# Side-chain substitutions in a nanobody against a helix-turn-helix regulator

The target is a helix-turn-helix transcriptional regulator from Desulfovibrio.

Target sequence: MQEKDSLNWAMASVIYEARKAAGLTQVELADFSGLSKPYVSGLERGNINASVFALVRVAEVLKVSPAELMARVEREIAKGPAKPQKETGRPKG

Starting nanobody, numbered sequentially along the chain: EVQLQASGGGLVQAGGSLRLSCAASGSTSSIVSMAWYRQSPGKERELVAKSYDGYTYYADSVKGRFTISNDAAKNTVDLQMNSLKPEDTAVYYCNAQVRYSSDPSSPTYDVWGQGTQVTVSS

In silico complex, binder last:
């Protein structure tokens, strides 16, 4: 329960930051990875238990190895519980 | 720093074609993506097409009619616009997202070219 929520929040944070670093919108990431926009949005809101397949596709598009992506997730978990507070696919600049 | 030079706009009849070209100069190895945006009077600037690491994205309104292509040797990105409609009339802007440093995790910033007018008459 709490550990699952912490994992999803860490995943959301890591994917959001990697997407921003690649300069992609959620729509673009979804299109390039073959995932739906609601799926990508849900990942970044911490609402989806990401499949390994989805993570590999996202990692490939964002030019980050799946191993490095998961390492970032583990580091984020180690910081303790936090919620993503960033915009998720909304236009903001 | 990166500079963009756009060309190829003009007046064309509906059903016609135009090819826009955008040449990048300067620190072009720092470019992450190149894109074409457009803006009609009274509307917000919208993404038309984007080229990113071999991937291409198109707005729904232009899919099947427009093709973005990249020439890495010339550092250019072109937009081939076929089957033009009056609603494609807009100022078209070339855009590049450029990384601040060689660190692949560093943020990007936008560089914009001069707008080029495309007018499609019926």
């Amino acid at each position: 329960m709490q550990e699952k929520d912490s994992l999803n929040w860490a995943m959301a944070s890591v994917i959001y930051e990697a997407r921003k670093a690649a300069g992609l919108t959620q729509v673009e990431l979804a299109d390039f990875s073959g995932l739906s926009k609601p799926y990508v949005s849900g990942l970044e809101r911490g609402n989806i238990n990401a499949s390994v397949f989805a993570l590999v596709r996202v990692a490939e598009v964002l030019k980050v190895s799946p191993a490095e992506l998961m390492a970032r997730v583990e580091r984020e978990i180690a910081k303790g519980p936090a919620k993503p507070q960033k915009e998720t696919g909304r236009p903001k600049g | 720093e990166v500079q963009l030079q756009a060309s190829g706009g003009g007046l064309v009849q509906a059903g016609g074609s135009l090819r826009l070209s955008c040449a990048a100069s300067g620190s072009t190895s720092s470019i992450v993506s190149m894109a074409w945006y457009r803006q009609s009077p009274g509307k917000e600037r919208e993404l038309v097409a984007k080229s990113y690491d071999g991937y291409t994205y198109y707005a729904d309104s232009v899919k099947g009619r427009f093709t973005i292509s990249n020439d890495a040797a010339k550092n250019t990105v072109d937009l081939q616009m076929n089957s033009l409609k009056p609603e494609d009339t807009a100022v078209y802007y070339c855009n590049a997202q450029v990384r601040y440093s060689s660190d692949p995790s560093s943020p990007t910033y936008d560089v914009w070219g001069q707008g080029t007018q495309v007018t499609v008459s019926s």

All structures and binding outcomes here are computed predictions, and none comes from an experiment.

## 1. Y52M

In the starting design, our first reference, Y52 of CDR2 rests against target A22, L24, F32 and V61 and hydrogen-bonds to the V61 backbone. Y52M is predicted to be strongly deleterious, and no reliable binding pose emerges. Methionine is hydrophobic but has neither a ring nor a hydroxyl, so greasiness alone seems insufficient for this site.

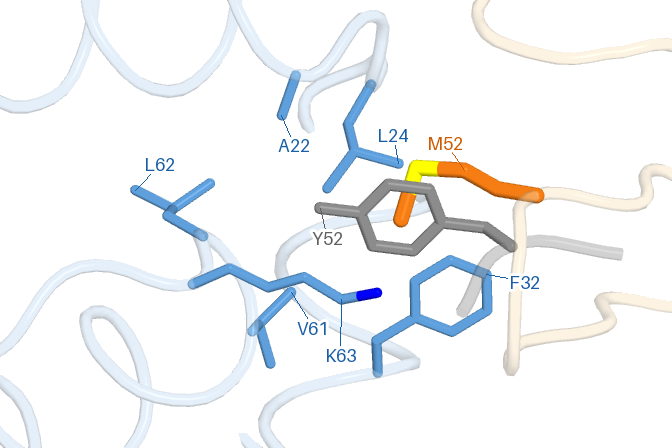
Y52M beside target A22, L24, F32 and V61, with the old side chain gray, the new one orange and target residues blue. Only one of the repeated predictions is pictured each time, with dashes for its possible hydrogen bonds; a bond that most other predictions lack is treated as absent in the text.

## 2. Y52A, T56V and T108R

Y52A removes the same ring. T56V alters a CDR2 residue that grazes target D31 and F32, and T108R a CDR3 residue that grazes A21 and G23. The variant comes out far behind in the prediction, without a dependable pose. Loss of the tyrosine is a plausible cause, although the substitutions cannot be judged separately.

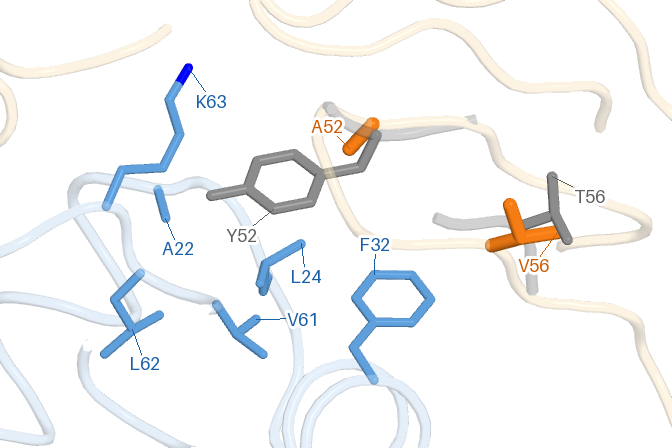
Y52A and T56V, laid onto the reference pose, near target A22, L24, F32 and V61.

## 3. G54E

G54 in CDR2 has no lasting contact with the target. Replacing it with glutamate is predicted to be neutral, and the reference stays. E54 does form a salt bridge with target K63. An exposed ion pair may gain little more than it costs to strip water from the charges.

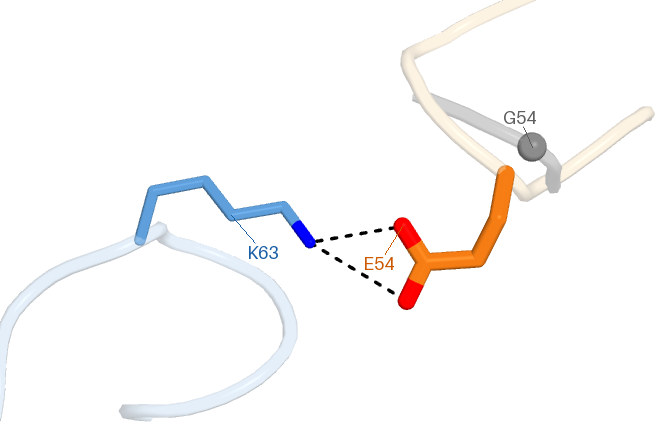
G54E and target K63.

## 4. D53G and S105T

D53 in CDR2 lies against target K63 and forms a salt bridge with it, while S105 in CDR3 brushes A21. Together, D53G and S105T come out about level in the prediction and are not kept.

G53 hydrogen-bonds to K63 through its backbone, binder Y52 gains packing against that lysine, and T105 lightly touches A21 and R72. The salt bridge appears dispensable, perhaps because these contacts compensate.

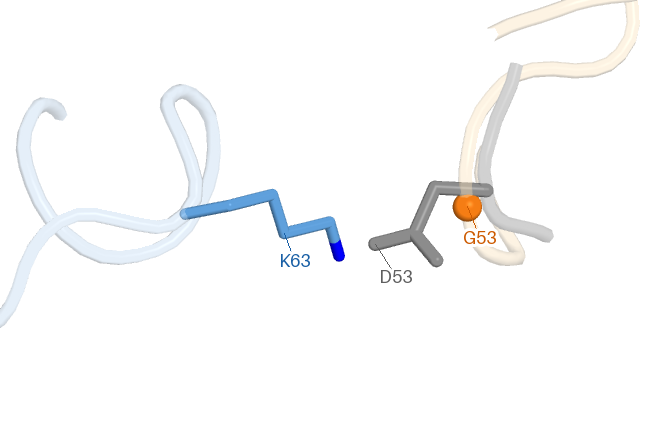
D53G and target K63.

## 5. T108V

T108 makes only glancing contact with target A21 and G23. T108V is predicted to be beneficial, and this variant becomes the reference.

Valine keeps those light contacts and also reaches K20. It has nearly the shape of threonine, with a methyl in place of the hydroxyl. The contacts change too little to explain the gain, but a nonpolar group may sit more comfortably beside alanine and glycine.

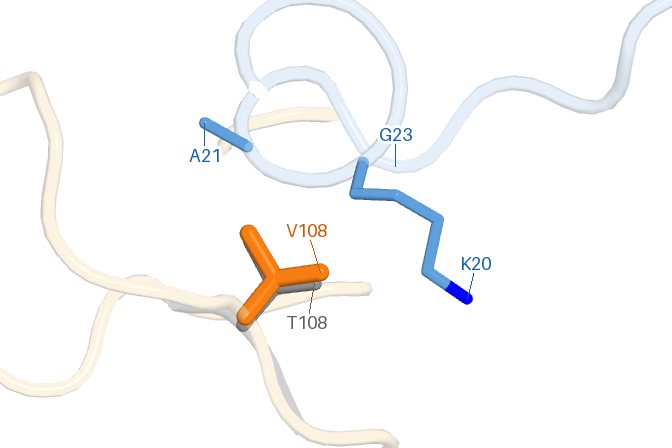
T108V near target K20, A21 and G23.

## 6. Y52I and Y55L

Both substitutions exchange a CDR2 ring for an aliphatic side chain. Y52 occupies the patch formed by target A22, L24, F32 and V61, and Y55 also covers F32 and V61. The pair is expected to hurt badly, and the complex cannot be modelled with confidence. Branched side chains probably cannot reproduce this flat packing, though Y52I alone could account for the loss.

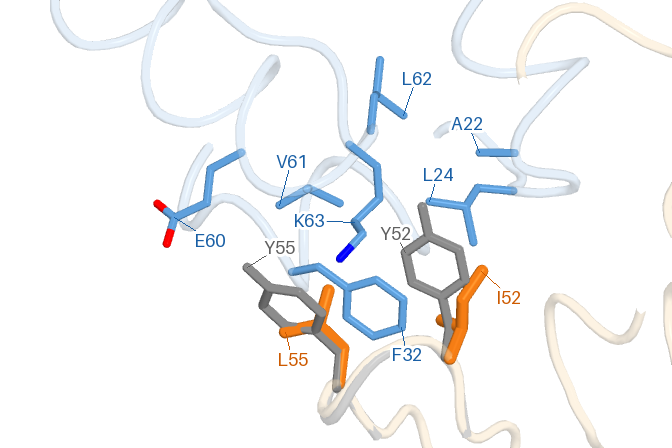
Y52I and Y55L, laid onto the reference pose, around target A22, L24, F32 and V61.

## 7. D53Y and V108E

D53Y replaces the aspartate paired with target K63, and V108E puts a charge where valine skims K20, A21 and G23. The prediction places this variant far behind and offers no trustworthy pose. The bulky ring or the new carboxylate could be responsible, and this variant cannot tell us which.

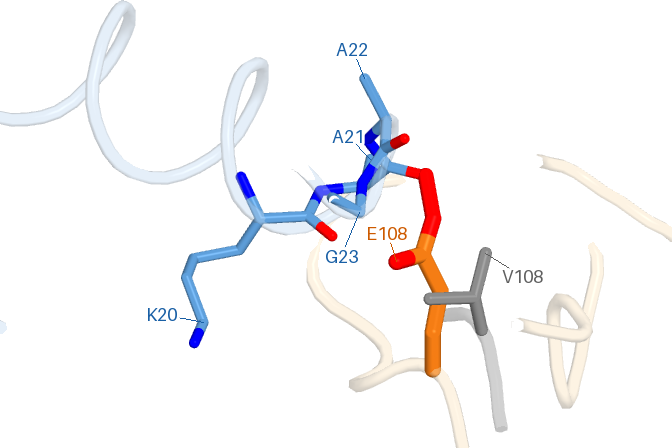
V108E near target K20, A21, A22 and G23.

## 8. Y57F

Y57 in CDR2 lies along a target helix, against V27, E28, D31 and F32. Removing its hydroxyl with Y57F is predicted to be neutral, so the reference is unchanged. Phenylalanine packs against the same residues, which suggests that the ring does the work here.

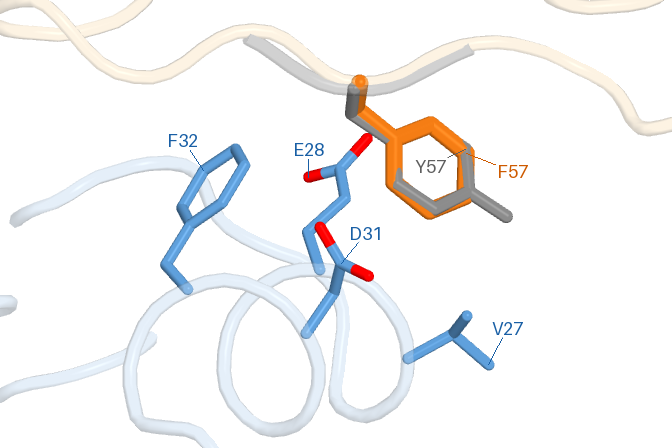
Y57F against target V27, E28, D31 and F32.

## 9. K50R, Y52L and Y55M

K50 in CDR2 hydrogen-bonds to the target G23 backbone and both packs and pairs with E28. K50R keeps its charge, while Y52L and Y55M remove the rings over target F32 and V61. The combination is predicted to be severely deleterious, with no convincing pose. Since losing Y52 may be enough to cause this, we learn little about arginine at position 50.

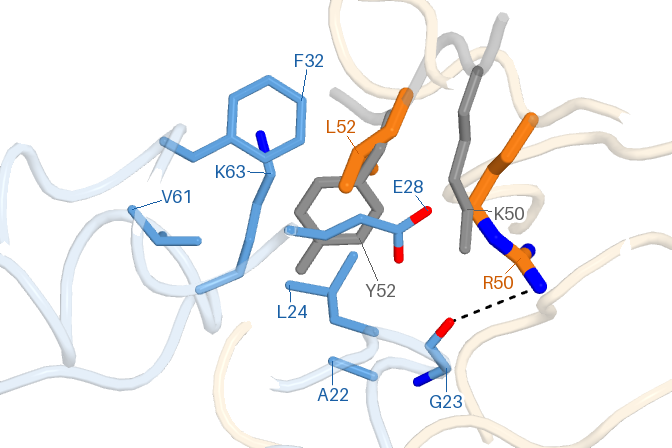
Y52L and K50R near target A22, G23, L24, E28, F32 and V61.

## 10. V32F, Y52R and Y55L

Binder V32 in CDR1 just reaches target A22, and V32F enlarges it. Y52R and Y55L again replace the tyrosines that cover target F32 and V61. This variant also falls far behind in the prediction, and its placement on the target is uncertain. Arginine would bring charge onto a nonpolar patch, a likely penalty, although the other substitutions may contribute.

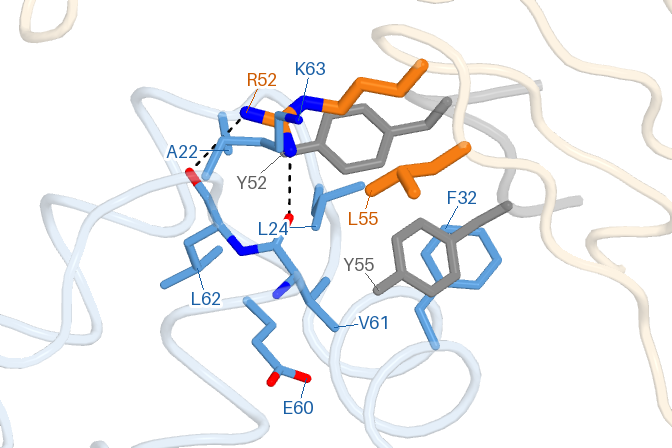
Y52R and Y55L near target A22, L24, F32 and V61.

## 11. V32W

Here the slight contact between binder V32 and target A22 is changed alone. V32W is expected to hurt, though less than the Y52 substitutions so far.

W32 hydrogen-bonds to the A22 backbone and presses against A22 and K63. Meanwhile, binder Y52 loses its packing on A22, and Y55 loses its packing on V61. The large indole seems to make its own contacts at the expense of more useful ones.

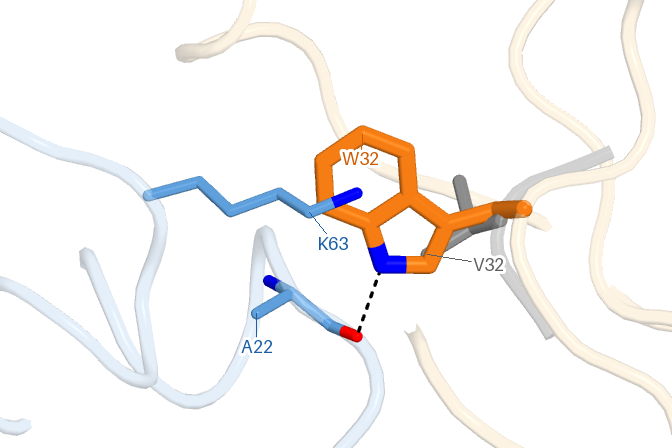
V32W beside target A22 and K63.

## 12. G54E, Y57F and P107G

G54E and Y57F return, now with P107G in CDR3. Neither G54 nor P107 touches the target consistently, while Y57 lies on V27, E28, D31 and F32. The variant comes out ahead in the prediction, and all three substitutions enter the reference.

E54 pairs with target K63, F57 preserves the ring contacts, and G107 grazes A21. Binder R99 loses its hydrogen bond to the A21 backbone. G54E and Y57F were each neutral alone, so the gain may reflect a more flexible CDR3, but P107G is not isolated and the combination could matter.

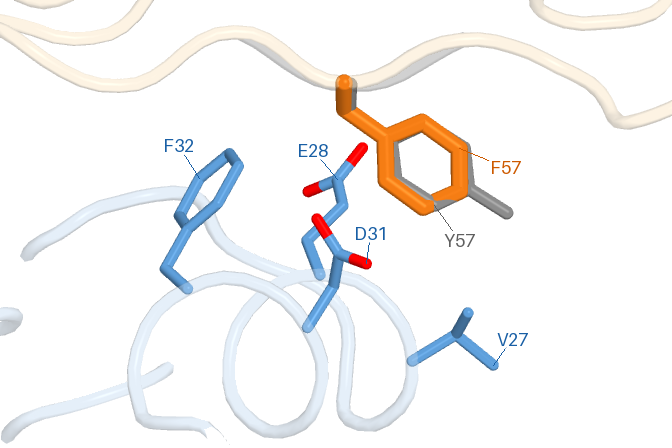
Y57F alongside target V27, E28, D31 and F32.

## 13. D53Y and S105T

D53Y again removes a salt bridge to target K63, this time with E54 next door, and S105T alters the light contact with A21. The pair is predicted to be beneficial and is carried into the reference.

Y53 packs against K63, and T105 brushes A21 and R72. A lysine offers a hydrocarbon stem as well as a charged tip, so Y53 may cover the stem while E54 pairs with the charge. The credit cannot be divided between the two substitutions.

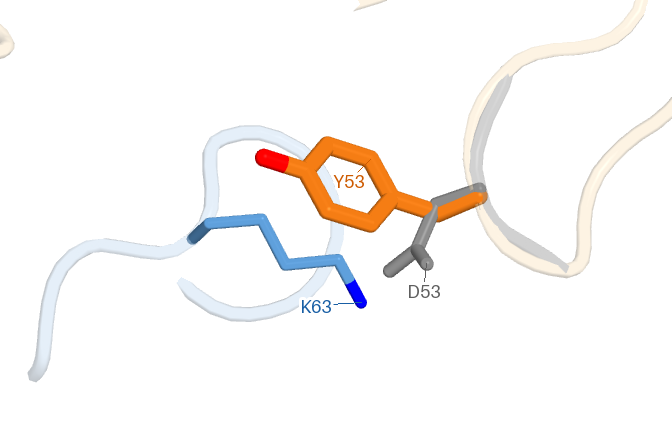
D53Y and target K63.

## 14. V108L

V108L lengthens the nonpolar side chain that skims target K20, A21 and G23. The prediction shows no clear change, and valine stays.

Leucine adds a light touch on A22. Binder R99 regains its hydrogen bond to the A21 backbone, while Q97 in CDR3 loses one to the G23 backbone. These shifts may roughly cancel.

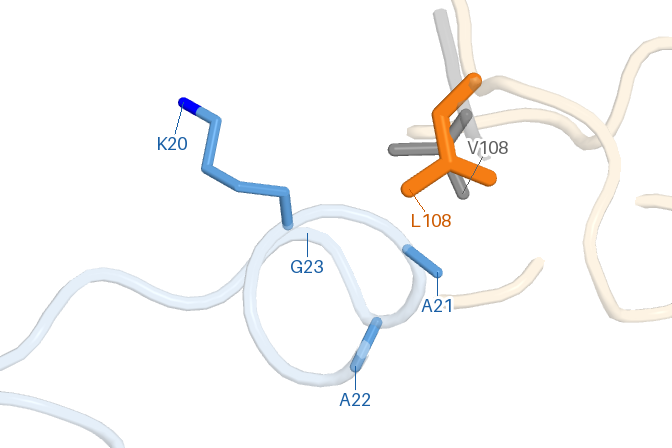
V108L near target K20, A21, A22 and G23.

## 15. V108E

Now V108E is made alone, replacing the same light contacts with target K20, A21 and G23. It is expected to hurt severely.

E108 hydrogen-bonds to the G23 backbone, but binder K50 loses its own bond there and Y52 no longer packs on A22. Despite the nearby target K20, no salt bridge appears. A carboxylate seems to disturb this largely uncharged spot. Together with the acceptance of Y53 in variant 13, this points to V108E as the likelier problem in variant 7.

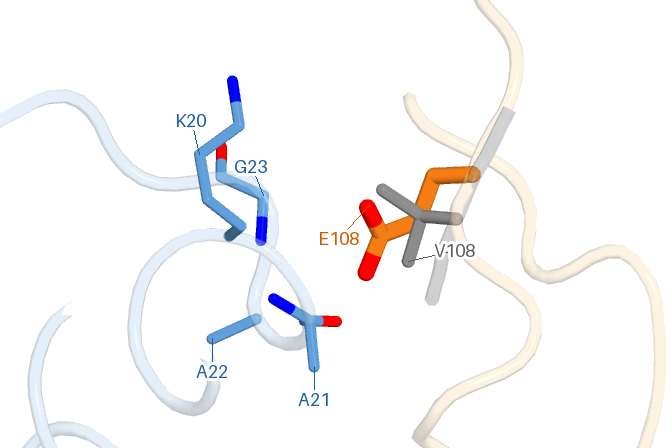
V108E beside target K20, A21, A22 and G23.

## 16. Y52W

Y52W keeps an aromatic ring where tyrosine contacts target A22, L24, F32 and V61 and bonds to the V61 backbone. It comes out far behind in the prediction.

W52 retains the packing and extends it to L62 and K63, but its hydrogen bond goes to the A22 backbone instead. More contact is not necessarily better: the site probably depends on tyrosine's particular shape and the placement of its hydroxyl.

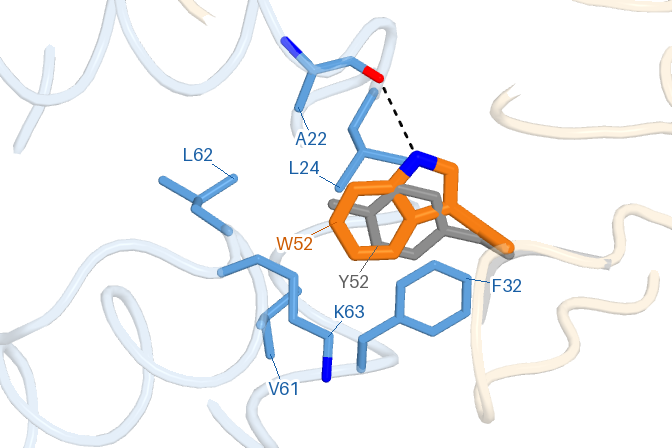
Y52W among target A22, L24, F32, V61, L62 and K63.

## 17. Y52Q

Y52Q keeps the ability to hydrogen-bond but removes the ring from target A22, L24, F32 and V61. It is predicted to be strongly deleterious.

The nanobody is modelled in a different pose, with Q52 hydrogen-bonding to target S13 and lying against Y16. A polar group without the ring apparently cannot hold the original site.

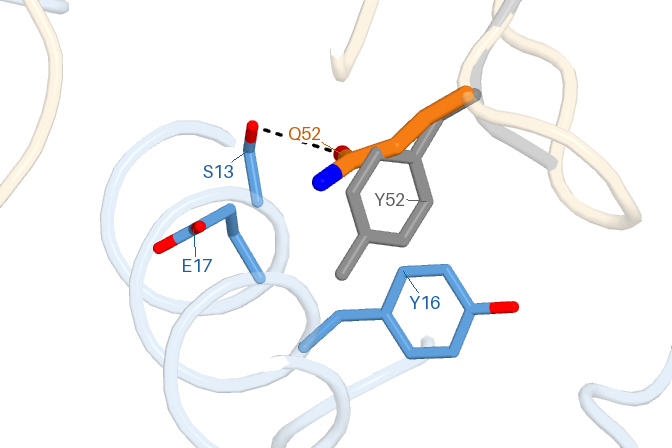
Y52Q near target S13, Y16 and E17, with the reference binder laid onto the variant's pose.

## The best design and what the target favors

Variant 13 is the best overall, combining D53Y, G54E, Y57F, S105T, P107G and T108V. It comes out far ahead of the starting design in the prediction, with a confidently modelled interface.

Final sequence: EVQLQASGGGLVQAGGSLRLSCAASGSTSSIVSMAWYRQSPGKERELVAKSYYEYTFYADSVKGRFTISNDAAKNTVDLQMNSLKPEDTAVYYCNAQVRYSSDPTSGVYDVWGQGTQVTVSS

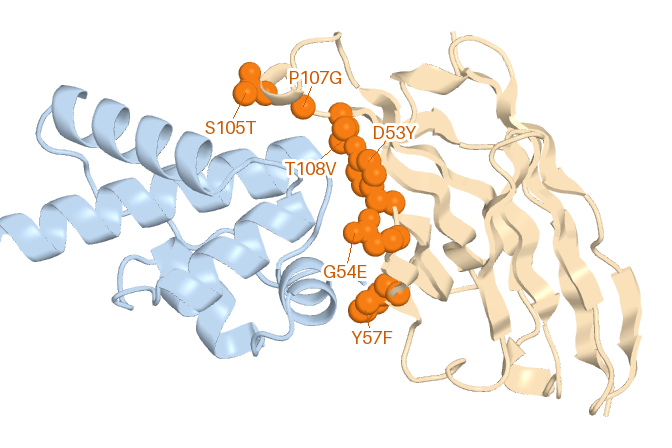
The final complex, with the target pale blue, the binder pale orange and the side chains that differ from the start as orange spheres.

The predictions favor an interface carried mainly by CDR2. Above all, they favor tyrosine at binder position 52, packed against target A22, L24, F32 and V61 and hydrogen-bonded to the V61 backbone. Y55 extends that packing, although it was never changed alone. At position 57, either tyrosine or phenylalanine suits the helix bearing V27, E28, D31 and F32.

Around these rings, the best model keeps binder K50 paired with target E28, and both K50 and Q97 bonded to the G23 backbone. Target K63 is met by a ring at position 53 and a carboxylate at 54, although E54 also lies near the like charge of target E60. In CDR3, the predictions favor a nonpolar valine or leucine at 108, while T105 and G107 are supported only in combination with other substitutions.

The predictions argue against replacing Y52, even with another aromatic such as tryptophan, and against tryptophan at binder position 32 or glutamate at 108. Each of those three gains a hydrogen bond yet gives up an existing interaction, so a new contact should be weighed against what it displaces.